Side-chain replacements in a nanobody directed at cysteine dioxygenase

The target is cysteine dioxygenase: MSRFSFGQLYVLPPHPVFMVAVVTLDEERRNSLLDSCEHLSEMINWLDSIDCRPGLDELDSRLTSMEINLEGLKEHIGYTDDNGYQRNIIKKTDHYEMVAITWRAGQDTPIHDHKGSDCAFLIVEGTSTETVYELDEDNLAVPSHVRHYAPGEVCAASEPDIHRISNDTDDDLINLHVYTPPLSGFGIYEAA

The starting binder is a nanobody, numbered sequentially along its chain: DVQLVESGGGLVQAGGSLRLSCAASGFFDSKANMYWGRQAPGKGREWVSFIFGVDGLAAYASSVKGRFTISRDNAKNTLYLQMNNLKPEDTALYYCAKQDGQIFNSAFASWGQGTQVTVSS

Structure prediction before any mutation:
Amino acid sequence: MSRFSFGQLYVLPPHPVFMVAVVTLDEERRNSLLDSCEHLSEMINWLDSIDCRPGLDELDSRLTSMEINLEGLKEHIGYTDDNGYQRNIIKKTDHYEMVAITWRAGQDTPIHDHKGSDCAFLIVEGTSTETVYELDEDNLAVPSHVRHYAPGEVCAASEPDIHRISNDTDDDLINLHVYTPPLSGFGIYEAA
Amino acid sequence: DVQLVESGGGLVQAGGSLRLSCAASGFFDSKANMYWGRQAPGKGREWVSFIFGVDGLAAYASSVKGRFTISRDNAKNTLYLQMNNLKPEDTALYYCAKQDGQIFNSAFASWGQGTQVTVSS
């Protein structure tokens, strides 16, 4: 109750983006994952050979043909139990970034964009809900439409519009994302 | 146990540019998440831009995206905010902050005293 507890008064309100966990697989862990997931190994071998973005049709085709060893993948990636989601970076180079993204039940991303990269993702486990937004006259995000993706489905988008990914189910969600080039930054929007 | 000192503020005309610096001294974890916030006179504090320590991914408030760029030089323990195409609405006290603990700790962060930016029309 002392006046010396004023330190708590200087803590800024959190922003949702601060609640994402980011983990990078080191070389030993990545090699173990690739040994258990042949299709991931083949995808990375191909991605290692590119020197420019391959285009969404190529990404879509390659992701659509993948069969993921779910048990093997889950041994090498994690989840956060906080109000957020987790980015498990499998490999990042100057030309691409491959990330397994995990959401516990009820977790979501902020409303955001990521201009500058082609993005394609495969649903590995769970149901992914994508809400797409448009801005109103006050630059607040208003839902435009909603899409649902099930395991095995691929979404491929060039510089996608403003959106939010959420796990609206009681089960875990895992997406495998590929960005070409790597994701460097994104804008965060407020809901109307 | 970290000290954050902002500099680079000043008076600038609309459309101009400024580069803010935030120098960290004392113990500094190069993997710590850092961000810029601001507070305009008579208004609440708002976040401006955030940079993740692990991979350097940046996020921006929609009001500044495309105009501001956050960056970090780990060799100099310095966080930067490049501000272009400044508007009178950007007038505020700008401060940098270091998120204490892991990914998120809304109850506790370290921050500096701030540097004033004033944009005249």

All structures and effects on binding described here are computed predictions, not measurements.

In the first round, the p.Asp55Tyr and p.Ala58Asn variant is predicted to bind far worse than the starting design. In the binder's CDR2 loop, Asp55 forms a salt bridge with target Arg87 and rests against Ile89, while Ala58 makes backbone hydrogen bonds with target Ser184 and Phe186. The variant cannot be placed reliably on the target, so lost charge and added bulk are only possible causes.

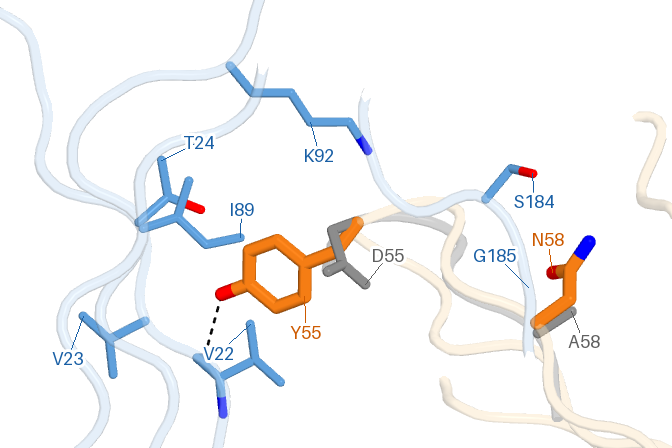
The p.Asp55Tyr and p.Ala58Asn sites near target Ile89, Lys92 and Ser184, with old side chains gray, new ones orange and target residues blue. Each close-up shows one of several predicted models, with close polar atoms joined by dashes; some don't hold up in repeat predictions, and the text doesn't count them.

With p.Ala58Asn and p.Ala59Val, the binder's predicted hold on the target is far weaker. Binder Ala59 ordinarily lies against target Phe186 and Ile188, within a stretch where the two backbones pair. A branched valine may crowd this close approach, but no dependable complex emerges to separate its effect from that of the asparagine.

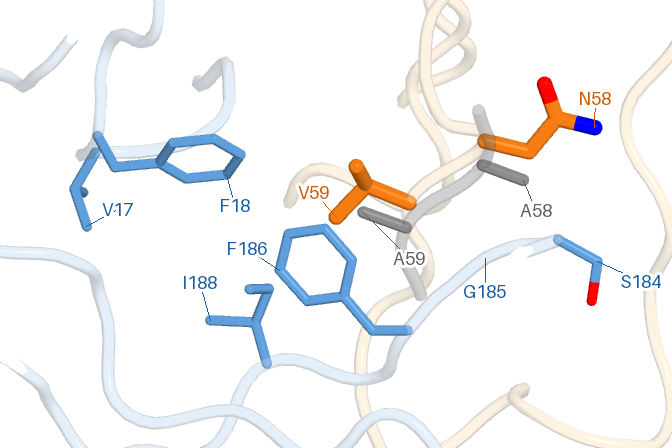
The p.Ala58Asn and p.Ala59Val sites beside target Ser184, Phe186 and Ile188.

Next come p.Ile103Thr and p.Phe104Leu in CDR3, and predicted binding holds about level. Binder Ile103 packs against target Met19 and Val20, whereas the more polar threonine only grazes Asp82 and Asn83. Binder Leu104, however, settles onto target Met19, which phenylalanine scarcely reached. Loss and gain may cancel, and the starting design is kept.

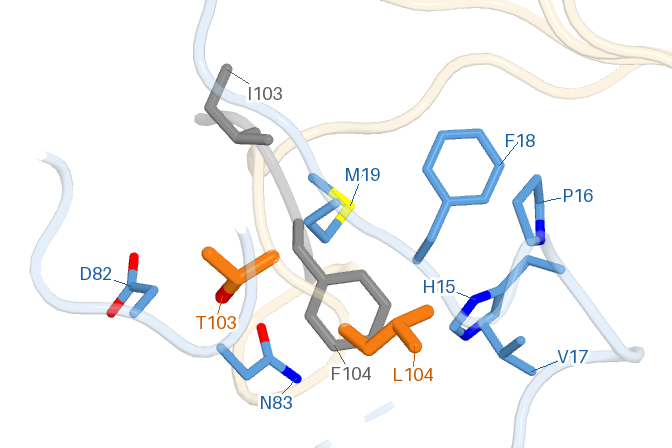
The p.Ile103Thr and p.Phe104Leu sites near target Met19, Asp82 and Asn83, with the old binder laid onto the new pose.

Together, p.Phe50Leu, p.Ser106Phe and p.Ala107Phe are expected to make the binder inferior to the starting design. Binder Leu50 still meets target Phe18. Position 106 gives up target Pro14, and the binder's new Phe107 covers that proline and Pro13. The binder shifts, suggesting that the new rings find room at the expense of the original fit.

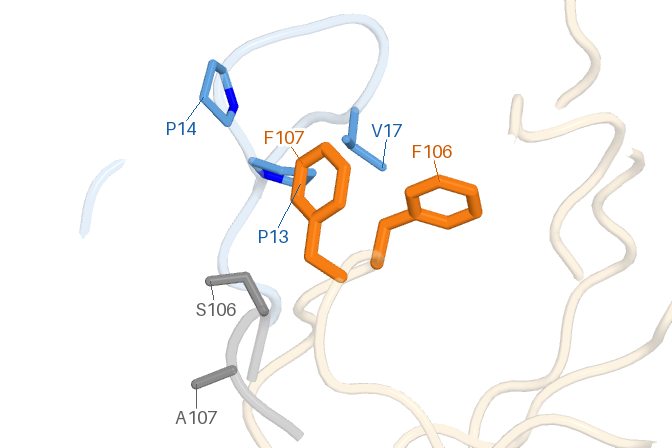
The p.Ser106Phe and p.Ala107Phe sites with target Pro13, Pro14 and Val17.

Carrying p.Phe50Tyr, p.Ile103Val and p.Phe104Tyr, the binder is impaired in predicted binding. Its residue 50 moves from target Phe18 to Pro16, and the shorter Val103 loses target Met19 and Val20. Binder Tyr104 gains a hydrogen bond to the backbone of target Met19, but the binder sits differently, and its new contacts apparently do not repay the losses.

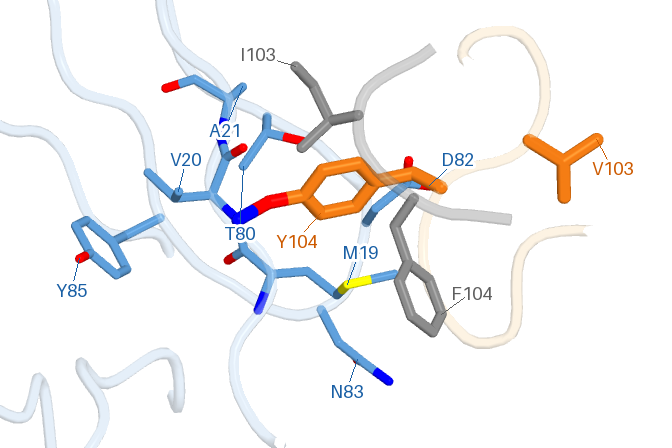
The p.Ile103Val and p.Phe104Tyr sites near target Met19, Val20 and Asp82.

The variant with p.Phe52Trp, p.Phe104Ser and p.Phe108Tyr is modelled as a stronger binder. Where binder Phe52 reached only target Val20, tryptophan spans Val17, Val20, Val22 and Phe186 and hydrogen-bonds to the Val20 backbone. An indole offers both a broad nonpolar face and an NH donor, a plausible match for this patch. Binder Tyr108 also gains packing against target Leu9, while Ser104 makes little contact. The replacements share the credit, and all pass into the best design so far.

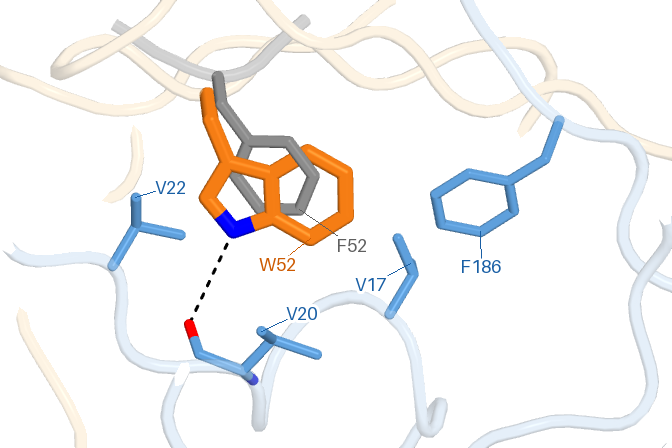
The p.Phe52Trp site among target Val17, Val20, Val22 and Phe186.

Built on this new design, the p.Val54Arg, p.Asp55Leu and p.Ala109Val variant is predicted to bind far worse. Beforehand, binder Val54 touches target Val22, Asp55 pairs with target Arg87, and Ala109 bonds to the backbone of target Tyr10. A more positive loop may be unwelcome near target Arg87 and Lys92, though the variant's placement is too uncertain to tell.

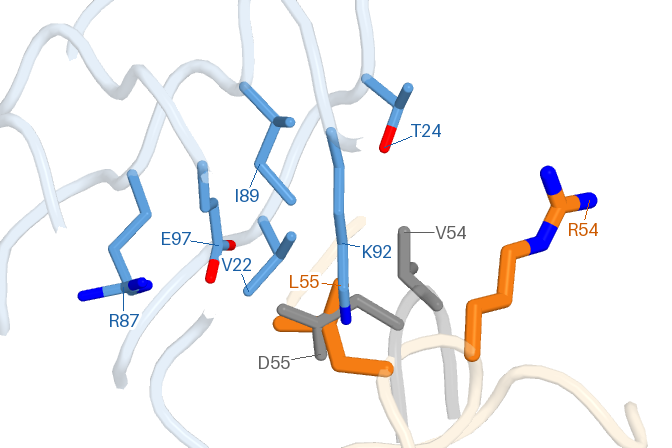
The p.Val54Arg and p.Asp55Leu sites near target Val22, Arg87, Lys92 and Glu97.

In the p.Val54Met and p.Tyr108Phe variant, the computed hold on the target is weaker. Binder Met54 keeps the contact with target Val22, while Phe108 trades target Leu9 for Ser2 and Tyr10. Farther off, binder Trp47 loses its hydrogen bond to target His15, and binder Tyr35 parts from target Leu12. The cost may therefore be spread across the interface.

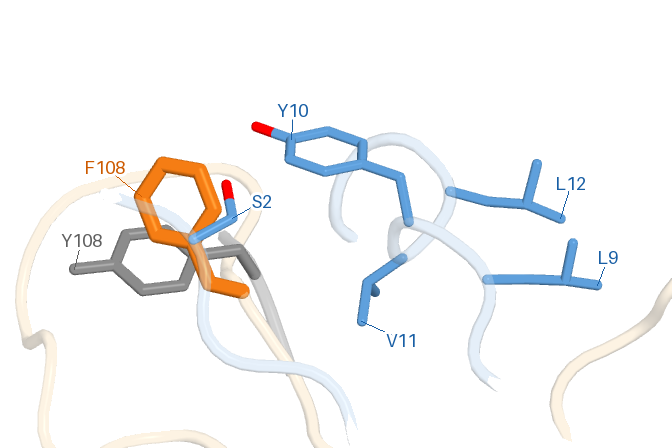
The p.Tyr108Phe site with target Ser2, Leu9 and Tyr10.

The following round concerns p.Tyr35Phe and p.Ala107Gly, with which predicted binding stays about the same. In CDR1, binder Phe35 lies against target Leu12 and Phe18 just as tyrosine did, so the hydroxyl seems dispensable. Binder Gly107 loses alanine's packing against target Leu12 but keeps the backbone hydrogen bond, which needs no side chain. The variant is not carried forward.

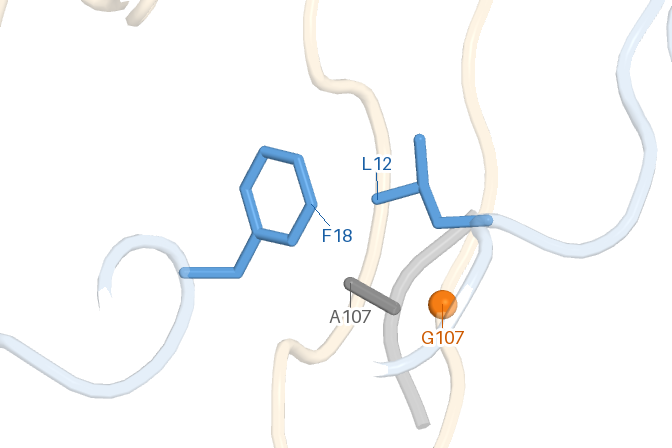
The p.Ala107Gly site beside target Leu12 and Phe18.

In terms of predicted binding, p.Leu57Ile and p.Gln99Trp leave the binder far inferior to the best design so far. Binder Leu57 nestles against target Leu183, Ser184 and Phe186, and binder Gln99 only brushes target Phe18. Branching nearer the backbone at 57 or a large ring at 99 could spoil the fit, but there is no trustworthy structure to decide between them.

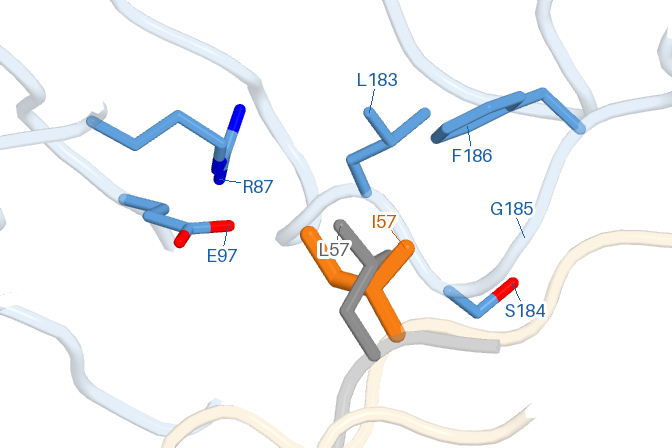
The p.Leu57Ile site near target Leu183, Ser184 and Phe186.

Bearing p.Leu57Gly and p.Ser106Asp, the binder is severely impaired in modelled binding. Glycine removes the side chain that covered target Leu183 and Phe186 and makes the backbone more flexible. Aspartate brings a charge to where binder Ser106 skirts the nonpolar target residues Val11, Leu12 and Met19. Either could explain why no well-defined complex is found.

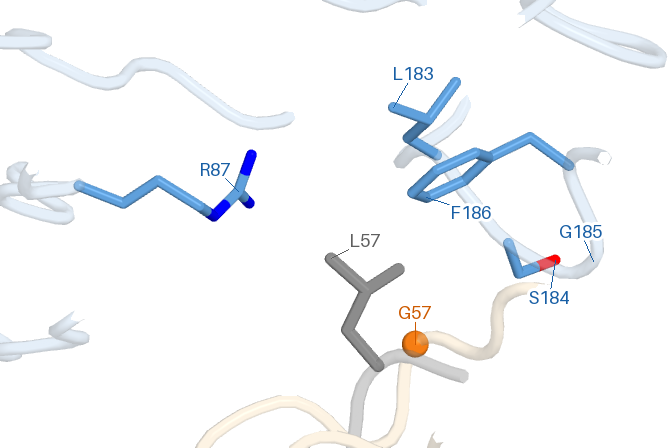
The p.Leu57Gly site with target Arg87, Leu183 and Phe186.

As a variant of the best design so far, p.Trp52Phe with p.Ala107Ser is predicted to be a weaker binder. The smaller ring keeps target Val20 and Val22 but loses Val17, Phe186 and the hydrogen bond to Val20. Binder residue 107 no longer pairs with the backbone of target Leu12, and the binder shifts. This agrees with a useful role for the indole without isolating it.

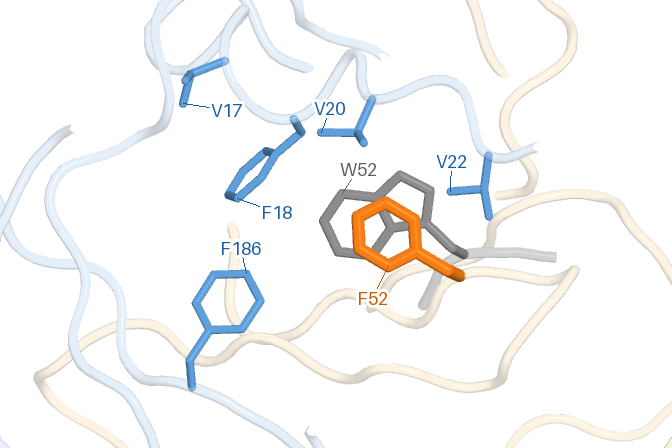
The p.Trp52Phe site among target Val17, Val20, Val22 and Phe186.

The p.Ala59Asp, p.Asn105Tyr and p.Tyr108Leu variant is expected to bind far worse. It puts a carboxylate where binder Ala59 meets target Phe186 and Ile188, and removes the ring that lay against target Leu9; binder Asn105 had only glancing contacts. Burying a charge against nonpolar groups is generally costly, but without a reliable placement that reason remains conjecture.

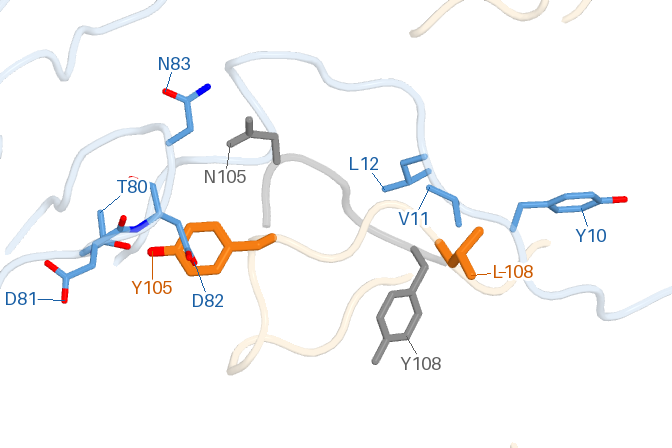
The p.Asn105Tyr and p.Tyr108Leu sites near target Val11, Asp82 and Asn83, with the variant laid onto the earlier design's pose.

With p.Leu57Trp and p.Ala58Met, the binder's predicted grip is far weaker. Both replacements add bulk where binder Leu57 fits against target Leu183, Ser184 and Phe186 and binder Ala58 bonds to the backbone of that phenylalanine. Crowding may force the chains apart, although the variant yields no credible arrangement to inspect.

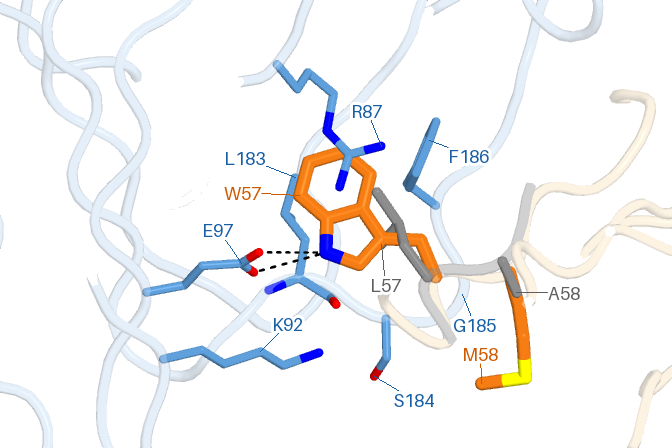
The p.Leu57Trp and p.Ala58Met sites beside target Leu183, Ser184 and Phe186.

Next are p.Tyr35Phe and p.Gln102Arg, and predicted binding improves. Binder Phe35 retains target Leu12 and Phe18. In CDR3, Gln102 touched target Met19 and hydrogen-bonded to Asp82; arginine keeps the packing, forms a salt bridge with Asp82, and adds hydrogen bonds to target Thr80 and the Met19 backbone. A long cationic side chain seems to suit this site, though it is not tested alone. Both replacements enter the best design so far.

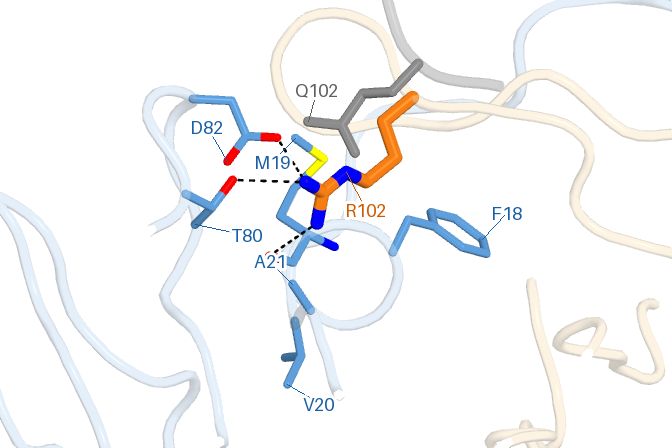
The p.Gln102Arg site with target Met19, Thr80 and Asp82.

Adding p.Phe50Tyr, p.Ala58Gln and p.Arg102Lys is computed to make the binder superior to that design. Its Tyr50 stays on target Val17 and Phe18, its Gln58 preserves the backbone pairing with target Ser184 and Phe186, and its Lys102 keeps target Met19 and the Asp82 salt bridge without arginine's extra hydrogen bonds. Elsewhere, binder Gln99 closes onto target Phe18, while binder Asp55 loses its salt bridge to target Arg87. These contacts do not readily explain the gain. All three replacements are carried forward.

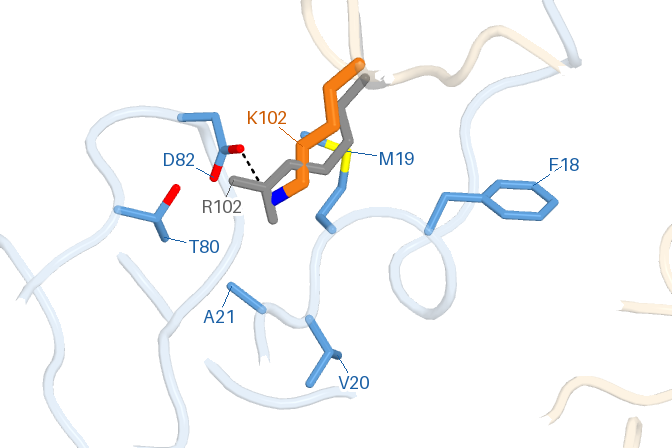
The p.Arg102Lys site with target Met19, Thr80 and Asp82.

Carrying p.Tyr108Phe and p.Ser110Thr, the binder is greatly impaired in predicted binding relative to the best design so far. There, binder Tyr108 rests on target Val11, and binder Ser110 lightly touches target Gln8 and Leu9. Neither new residue keeps a consistent contact, and binder Ile103, Asn105 and Ala107 lose their packing against target Val11, Asn83 and Phe18, respectively. These small changes appear to unsettle much of CDR3.

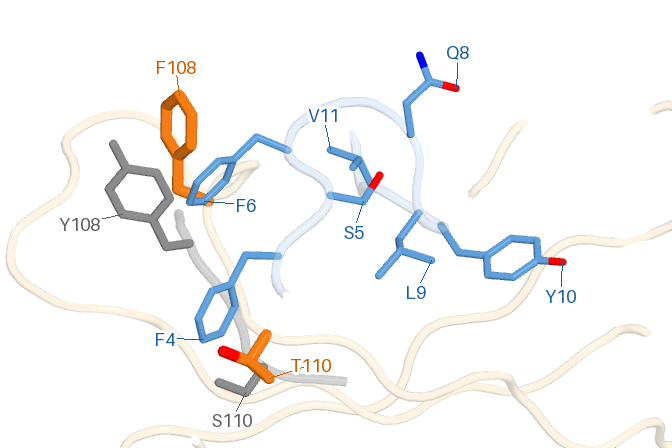
The p.Tyr108Phe and p.Ser110Thr sites near target Gln8, Leu9 and Val11.

The best design overall comes from the sixteenth round and is predicted to bind far better than the start, from which it differs by p.Tyr35Phe, p.Phe50Tyr, p.Phe52Trp, p.Ala58Gln, p.Gln102Lys, p.Phe104Ser and p.Phe108Tyr.

Its sequence is: DVQLVESGGGLVQAGGSLRLSCAASGFFDSKANMFWGRQAPGKGREWVSYIWGVDGLQAYASSVKGRFTISRDNAKNTLYLQMNNLKPEDTALYYCAKQDGKISNSAYASWGQGTQVTVSS

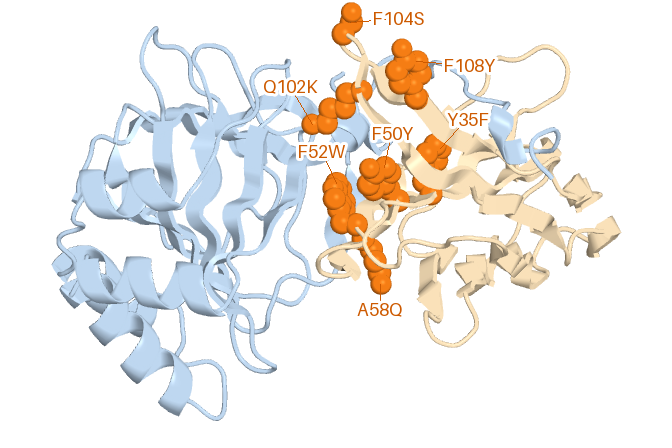
The whole final complex, with the target pale blue, the binder pale orange and side chains that differ from the start as orange spheres.

Against this target, the predictions favor aromatic packing combined with backbone pairing. Rings at binder positions 35, 47, 50 and 52 cover a largely nonpolar surface running from target Leu12 to Val22, with tryptophan preferred at 52 and either phenylalanine or tyrosine workable at 35 and, depending on accompanying changes, at 50. Binder residues 58, 60 and 62 pair with the target backbone from Ser184 to Ile188, supported by leucine at 57 and a small alanine at 59. In CDR3, the favored designs have a long positive side chain at 102 facing target Asp82, tyrosine at 108, and alanines at 107 and 109 that pair with the backbone of target Leu12 and Tyr10.

The predictions argue against replacing binder Val54, Asp55, Leu57 or Ala59, putting large rings at 106 and 107, or removing the hydroxyl of Tyr108. Position 58 accepts glutamine, although variants with asparagine or methionine there fare badly. Because every round combines replacements, each preference is an inference from the combinations tried.